# A minibinder at the surface of RimI

The target is ribosomal protein S18 acetylase RimI from Halobacteria, or possibly one domain of it: MAVREATTDDVDAIREVARRSWEQDYPDVLSRESIREGVGEWYSPELVRDSIVWSQALLLVADRDDEVVGFAHAIWEPDDESAHGEGGEGHLLRVYVDPAHRGEGIGGQLLETTVDRLFDRGVDRVKSMVLEENDLGNKFYQSFGFERESTEEISIGDERYTECTYVVRPD

The starting design is an 84-residue minibinder: QLNLKDFKLGERDPETNEMTLSDKDGEIIGKVLATPRGKVNNPKLLDELYEKFKDSGLTREQFRRKVAYKAYAHQMRTPFGHSF

Co-folded model of the target and the binder:
């Protein structure tokens, strides 16, 4: 298995990983219609293609035997040399592993490679956000050296959630 | 000196993807949407805001990129981002 940057040939495979992940992990929250609309909105072919080519986006795929089995999607901003600001920042938006390939360390490899690539771009920190109730997600980031920096109440539809912000910095 | 963190983005409209932008006092000053290519759909607002930040040492283009990053990160928020 190799983690590599996505190319435009990967667009359909990335969208399929997202769709399968939503179907498996959120069946009590997402209807089939909502999943189709979400893939169309958040992972339209145009958005995925733009995220592959945009210089401030980083979209990596996990490739096993010429099959895309997971992806990570991040964005970043450089340190623009402001005299008083913090340096650049990376934001890890998503880590998805195809449900058929979980439990094999793929999520960890995607995370580590993405963080390393973001630090190579010169950012001073990488952040991600996880709902407090997402026990697996909280443990995942903690196990990779992220620390909880803050929490915030958010609303999604009629419901309120606590969102945790996790941050990792280079040693 | 004004800090970009003093401006807040509201909830994303699920139909338009636009978000309200408000100042530190909570006054809504406009709506924005960023594309992955770094464009924000409200160039007049960005020009007005830049005039308040030009003493920061940022160029107009650097400022626009910072706003685009902040807006894009906010509009891409979802509770369903982690599945592994």
């Amino acid at each position: 298995m190799a983690v590599r940057e996505a190319t435009t040939d990967d667009v359909d495979a990335i969208r399929e990983v997202a769709r399968r992940s939503w179907e498996q992990d959120y069946p009590d929250v997402l209807s089939r219609e909502s999943i189709r609309e979400g893939v169309g909105e958040w992972y339209s072919p145009e958005l995925v293609r733009d995220s592959i080519v945009w210089s401030q986006a980083l979209l990596l795929v996990a490739d096993r035997d010429d099959e895309v089995v997971g992806f990570a999607h991040a964005i970043w901003e450089p340190d623009d040399e402001s005299a008083h600001g913090e340096g650049g920042e990376g934001h890890l938006l998503r880590v998805y592993v195809d449900p058929a390939h979980r439990g094999e360390g793929i999520g960890g490899q995607l995370l580590e490679t993405t963080v390393d690539r973001l630090f190579d771009r010169g950012v001073d920190r990488v952040k991600s956000m996880v709902l407090e109730e997402n026990d697996l997600g909280n443990k995942f980031y903690q196990s990779f050296g992220f620390e909880r920096e803050s929490t915030e109440e958010i609303s999604i539809g009629d419901e309120r959630y606590t969102e945790c912000t996790y941050v990792v910095r280079p040693d | 000196q004004l800090n970009l963190k003093d401006f807040k983005l509201g909830e994303r409209d699920p139909e338009t993807n636009e978000m309200t932008l408000s100042d530190k006092d909570g006054e809504i000053i406009g709506k924005v949407l960023a594309t992955p290519r770094g464009k924000v759909n409200n160039p007049k607002l960005l020009d007005e805001l830049y005039e308040k930040f030009k003493d920061s040492g940022l160029t107009r283009e650097q400022f626009r990129r910072k706003v685009a990053y902040k807006a894009y990160a906010h509009q891409m928020r979802t509770p369903f981002g982690h599945s592994f």

The binder's second helix lies across the target's strands, where nonpolar Ile75 and Leu93 sit near acidic Glu77 and Glu89. Beyond that helix, the binder's C-terminal tail forms backbone hydrogen bonds with target Val95 and Val97 and reaches target aromatics such as Tyr26 and Phe140.

All structures and outcomes here are computed predictions, not laboratory measurements. Each step makes one replacement in the best design so far and is judged against it.

## An outlying loop and the helix–tail junction

Step 1, E11I, puts a nonpolar side chain in place of binder Glu11, a loop residue that only grazes target Ser155. Given this replacement, the variant is expected to bind about as well as the starting design, which stays in place. Ile11 finds no steady partner, suggesting that the position is too peripheral to matter much.

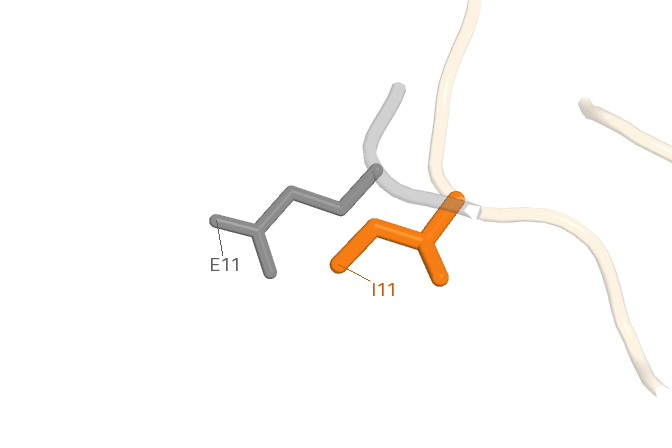
E11I, with the old binder laid onto the new pose, the old side chain gray and the new one orange; target residues, blue in other close-ups, are too distant to be drawn. The close-ups each come from a single predicted structure, whose polar contacts are dashed; some don't hold up in repeat predictions, and the text doesn't count them.

Step 2, R77Y, replaces binder Arg77, just past the helix, which forms a salt bridge with target Glu163. In terms of predicted binding, this is a setback, and it is not kept. Tyr77 rests against target Met129 and hydrogen-bonds to Glu163, but a neutral hydroxyl is probably a poor substitute for a positive charge beside this carboxylate.

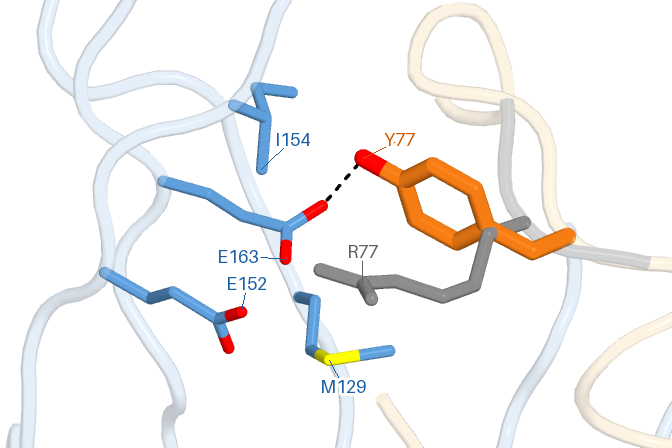
R77Y with target Met129, Glu152, Ile154 and Glu163.

Step 3, M76L, alters the end of the helix, where binder Met76 sits against target Trp42 and Leu93 and its backbone hydrogen-bonds to Arg94. Should this replacement be made, recognition of the target is predicted to deteriorate, so methionine stays. Leu76 keeps the links to target Leu93 and Arg94 but trades Trp42 for Leu47. The shorter, branched side chain may fit the pocket less well.

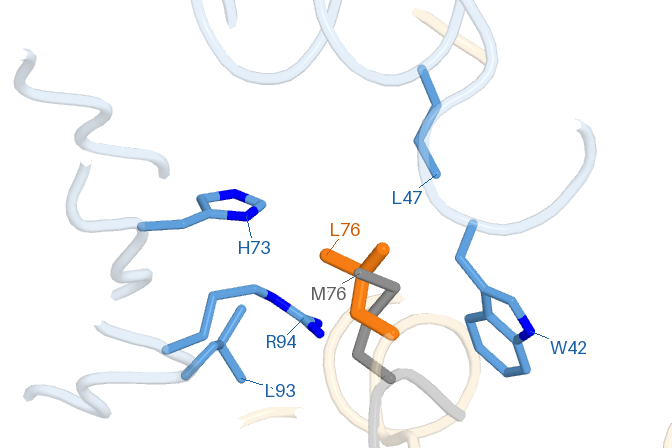
M76L among target Trp42, Leu47, His73, Leu93 and Arg94.

Step 4, G81S, adds a small side chain to binder Gly81, whose backbone pairs with that of target Val95. Against the best design so far, modelled binding is roughly a tie, and glycine remains. Ser81 preserves the pairing, although neighbouring binder His82 loses its hydrogen bond to the backbone of target Met129. A position that works through its main chain can plausibly tolerate so small an addition.

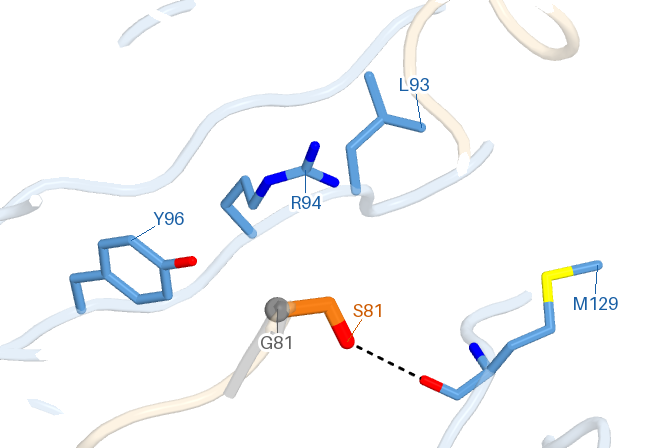
G81S near target Leu93, Arg94, Tyr96 and Met129.

## The second helix and surrounding loops

Step 5, K66H, replaces binder Lys66, a helix residue that forms salt bridges with target Glu77 and Asp80. With histidine here, the variant is expected to roughly equal the best design so far in binding, and it is not adopted. His66 merely brushes target Glu77, while binder Pro36 gains contact with target Leu47. The lost bridges may be worth little, as is common where water competes for the charges.

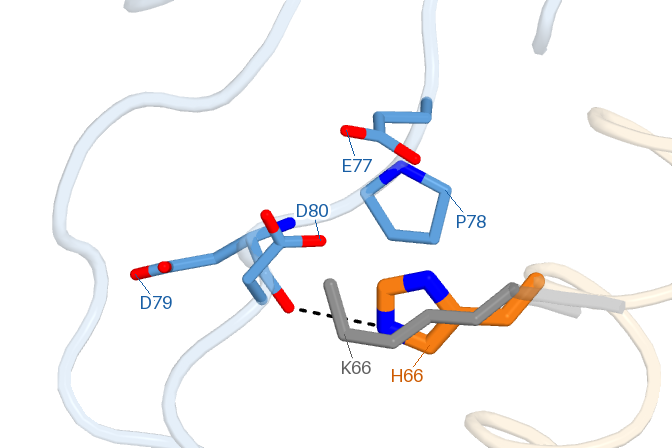
K66H beside target Glu77, Pro78, Asp79 and Asp80.

Step 6, M76I, returns to binder Met76 and its seat against target Trp42 and Leu93. For predicted binding, isoleucine is a loss, and it is dropped. The variant cannot be placed on the target with confidence, so contacts offer no explanation. One possibility is that branching next to the backbone suits neither the helix nor the pocket.

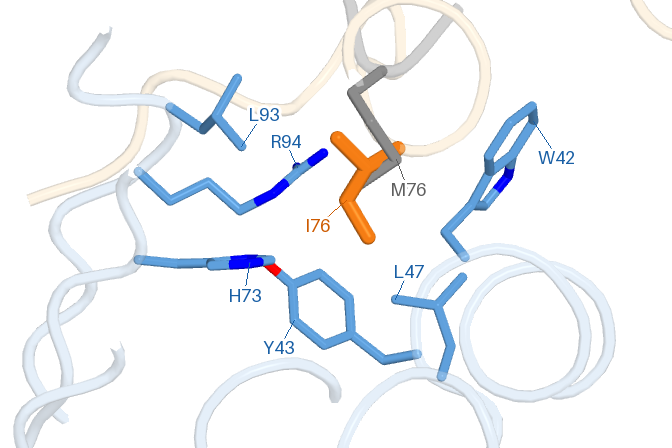
M76I with target Trp42, Tyr43, Leu47, His73, Leu93 and Arg94.

Step 7, M76W, offers target Trp42 and Leu93 a large aromatic ring in place of the same methionine. Should tryptophan go in, recognition is expected to weaken, so Met76 stays. Yet Trp76 retains the old partners and also reaches target Tyr43 and His73. The contacts do not explain the loss; perhaps the rigid ring fits only with strain. Touching more of a target need not mean fitting it better.

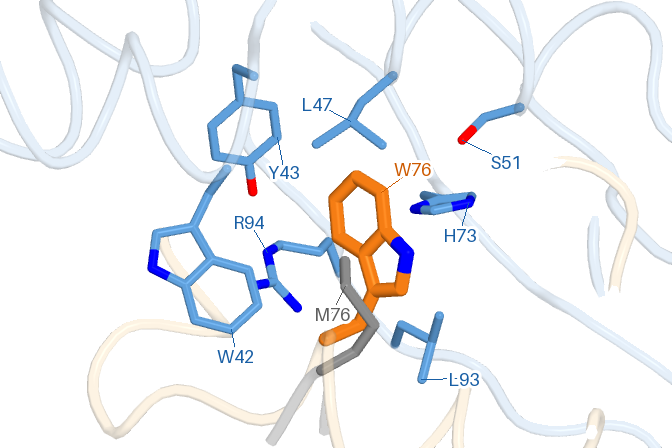
M76W among target Trp42, Tyr43, Leu47, Ser51, His73, Leu93 and Arg94.

Step 8, P14Y, replaces binder Pro14, a loop residue with no lasting target contact. In the comparison of computed binding, the advantage goes to the best design so far. Tyr14 only skims target Glu41, and binder Leu58 picks up target Ala83. Neither accounts for the decline, which may reflect the loss of proline's restraint on the loop.

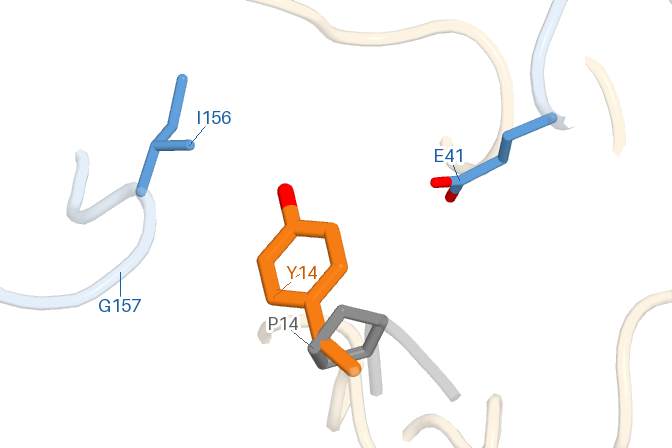
P14Y near target Glu41, Ile156 and Gly157.

Step 9, M76P, puts proline at binder Met76, which meets target Trp42 and Leu93 and bonds through its backbone to Arg94. Given this replacement, the variant is expected to fall far short of the best design so far in binding, and it is discarded. No reliable bound arrangement emerges. Proline lacks both methionine's reach and a backbone amide hydrogen, so it could leave the pocket unfilled and distort the helix end.

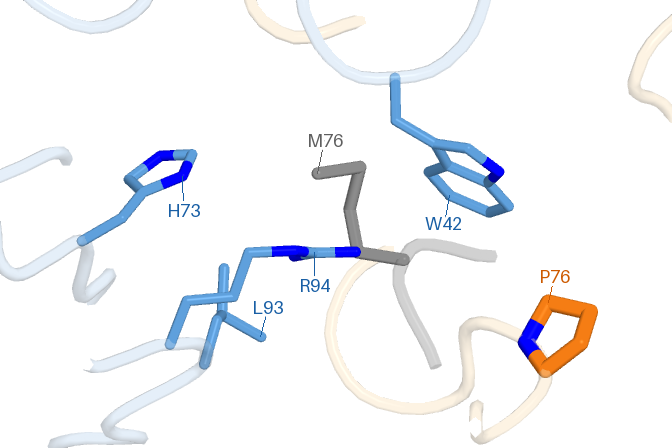
M76P, with the variant laid onto the earlier design's pose, beside target Trp42, His73, Leu93 and Arg94.

Step 10, R64A, shortens binder Arg64, a helix residue without a steady target partner. In terms of predicted binding, this is an improvement, and the variant becomes the best design so far. Ala64 has no steady partner either, and binder Lys66 loses its packing against target Asp80, so the contacts leave the gain unexplained. Alanine favors helices and may steady this one.

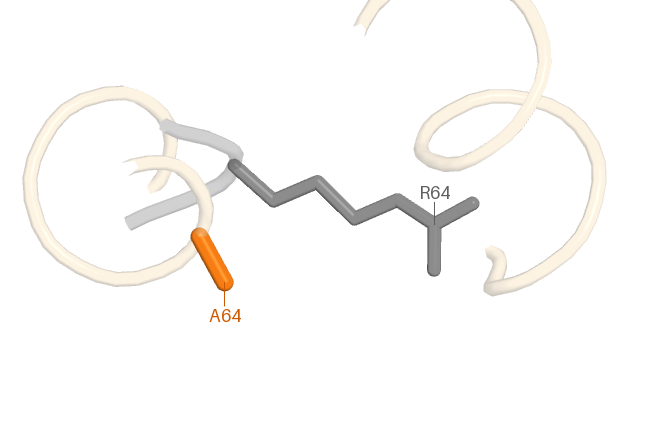
R64A, with no target residue near enough to be drawn.

Step 11, T35P, is made in the design carrying Ala64 and replaces binder Thr35, a loop residue with no consistent target contact. With proline here, recognition is predicted to improve, and the replacement is carried forward. Pro35 only grazes target Leu47, but binder Pro36, Leu58 and Gln75 gain contacts with target Glu46, Asp80 and Glu41, respectively. Binder Arg37 stops packing against target Asp50, and binder Tyr72 lets go of target His73. Proline may stiffen the loop in a useful shape.

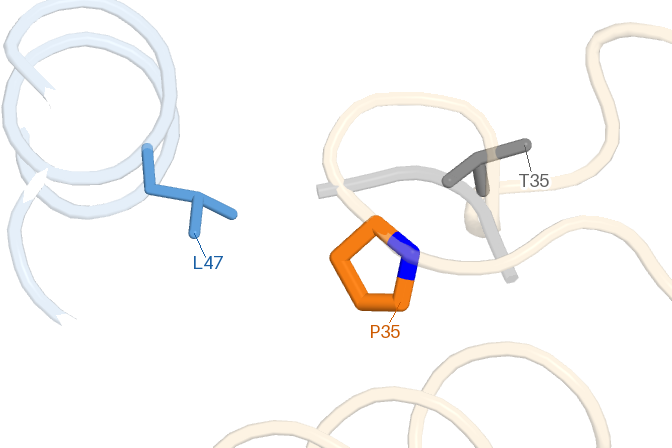
T35P beside target Leu47.

## The helix face over the target's strands

Step 12, Y69D, replaces binder Tyr69, which lies against target Ile75, Trp76, Glu77, Glu89 and His91 and hydrogen-bonds to Glu89. On modelled binding, the best design so far holds a large advantage and is retained. The variant's placement is uncertain, but the likely difficulty is that aspartate removes a broad ring and brings negative charge to an acidic patch.

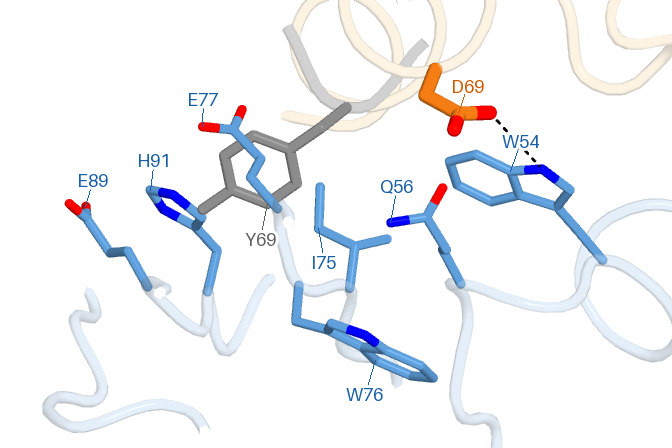
Y69D with target Trp54, Gln56, Ile75, Trp76, Glu77, Glu89 and His91.

Step 13, A73W, enlarges binder Ala73, one helical turn along, which lightly touches target Ile75 and His91. Given tryptophan, the variant is expected to bind about as well as the best design so far, and it is not kept. Trp73 leans on target His91 and Met129. However, binder Tyr69 loses target His91, and binder Arg77 loses a salt bridge to target Glu152, so gains and losses may cancel.

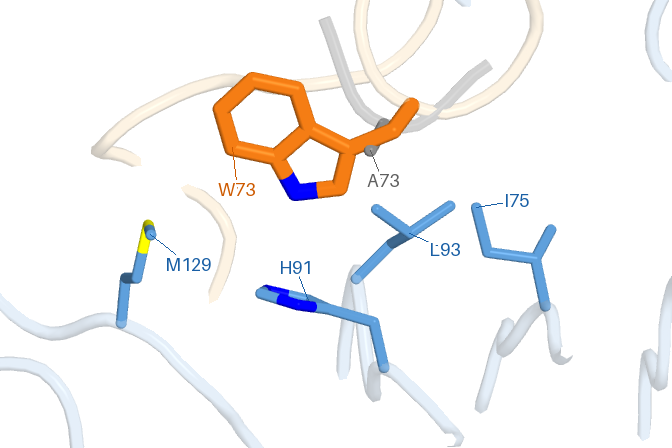
A73W with target Ile75, His91, Leu93 and Met129.

Step 14, Y69N, swaps binder Tyr69, with its broad contact around target Ile75 and its bond to Glu89, for a small neutral amide. For predicted binding this is a large setback, and tyrosine stays. Asn69 touches target Ile75 and hydrogen-bonds to target Gln56 and the Trp76 backbone. Since a neutral residue also fares badly, the missing ring seems a better explanation here than charge repulsion alone.

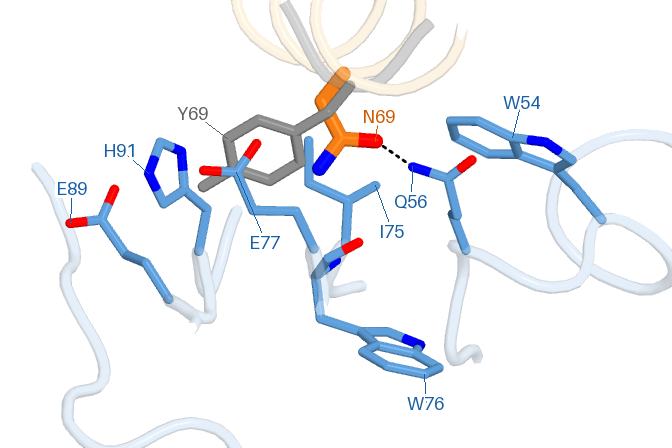
Y69N among target Trp54, Gln56, Ile75, Trp76, Glu77, Glu89 and His91.

Step 15, A73L, puts a medium-sized nonpolar side chain at binder Ala73, which scarcely reaches target Ile75 and His91. Should leucine go in, recognition is expected to improve, and this variant becomes the best design so far. Leu73 settles against both residues, and binder Tyr72 gains target His73 and Leu93, though binder Tyr69 loses target His91 and binder Gln75 gives up hydrogen bonds. Leucine probably fills space that alanine leaves empty, with a better fit than bulky tryptophan.

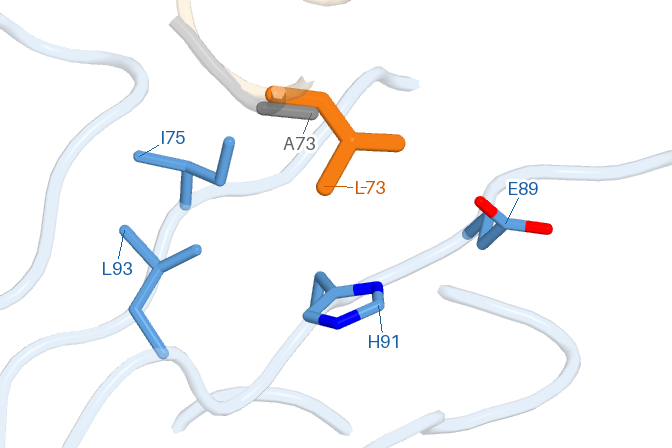
A73L beside target Ile75, Glu89, His91 and Leu93.

Step 16, Y69K, brings a positive charge to binder Tyr69, which now contacts target Ile75, Trp76, Glu77 and Glu89. The comparison of predicted binding strongly favors the best design so far, which is retained. Lys69 does form a salt bridge with target Glu89 and still touches the other partners. Even with a complementary charge, a thin, flexible chain apparently cannot stand in for tyrosine's flat surface.

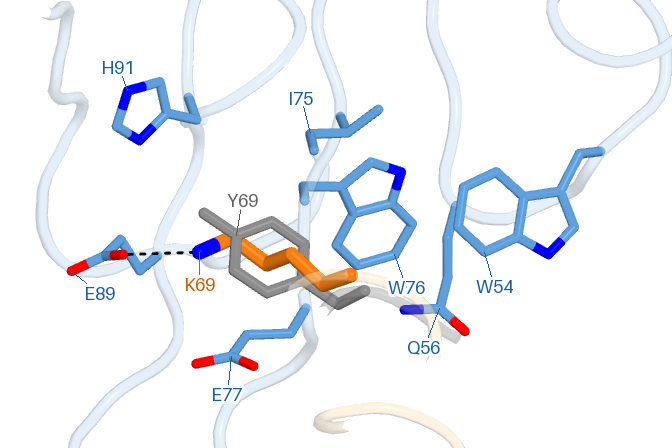
Y69K with target Trp54, Gln56, Ile75, Trp76, Glu77, Glu89 and His91.

## The tail's nonpolar patch

Step 17, F80M, replaces binder Phe80, which by now nestles among target Tyr26, Val29, Leu131 and Ile156, its backbone hydrogen-bonded to Tyr26 and Tyr96. Given methionine, the variant is expected to roughly match the best design so far in binding, so phenylalanine remains. Met80 keeps those bonds and most of the packing, exchanging target Leu131 for Leu30. This patch seems to accept nonpolar bulk with or without a ring.

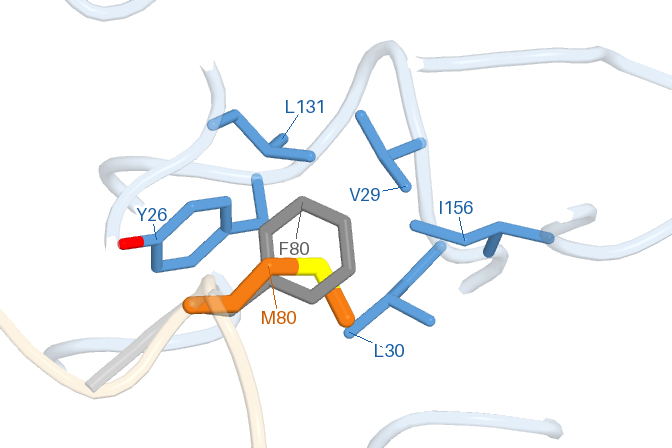
F80M among target Tyr26, Val29, Leu30, Leu131 and Ile156.

## The whole interface

The best design overall carries R64A, T35P and A73L: QLNLKDFKLGERDPETNEMTLSDKDGEIIGKVLAPPRGKVNNPKLLDELYEKFKDSGLTREQFARKVAYKAYLHQMRTPFGHSF

It is predicted to bind far better than the starting design, and its interface is modelled with confidence.

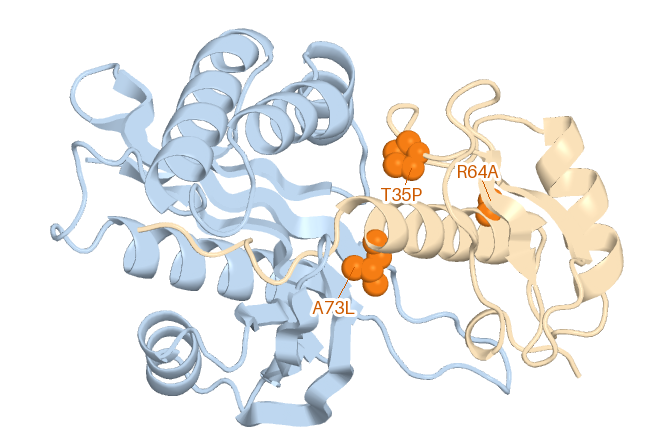
The whole final complex, with the target pale blue, the binder pale orange and the side chains that differ from the start as orange spheres.

The predictions favor a binder whose second helix presents well-fitted side chains to the target's strands. They prefer tyrosine at binder position 69, where aspartate, asparagine and lysine all cost heavily. At 76 they prefer flexible, unbranched methionine over leucine, isoleucine, tryptophan and especially proline. Leucine suits 73 better than alanine, while tryptophan adds nothing, and arginine is preferred to tyrosine at 77, beside target Glu163.

In the modelled tail, binder Gly81 and Ser83 pair with the target's backbone, while Phe80 and Phe84 cover nonpolar surface. Serine is tolerated at 81 and methionine at 80, and the salt bridges of binder Lys66 appear dispensable. Away from the main contacts, the predictions favor alanine at binder position 64 and proline at 14 and 35, possibly because they hold the binder in shape. Above all, they argue against giving up the ring at 69 for new polar contacts, or putting proline at 76.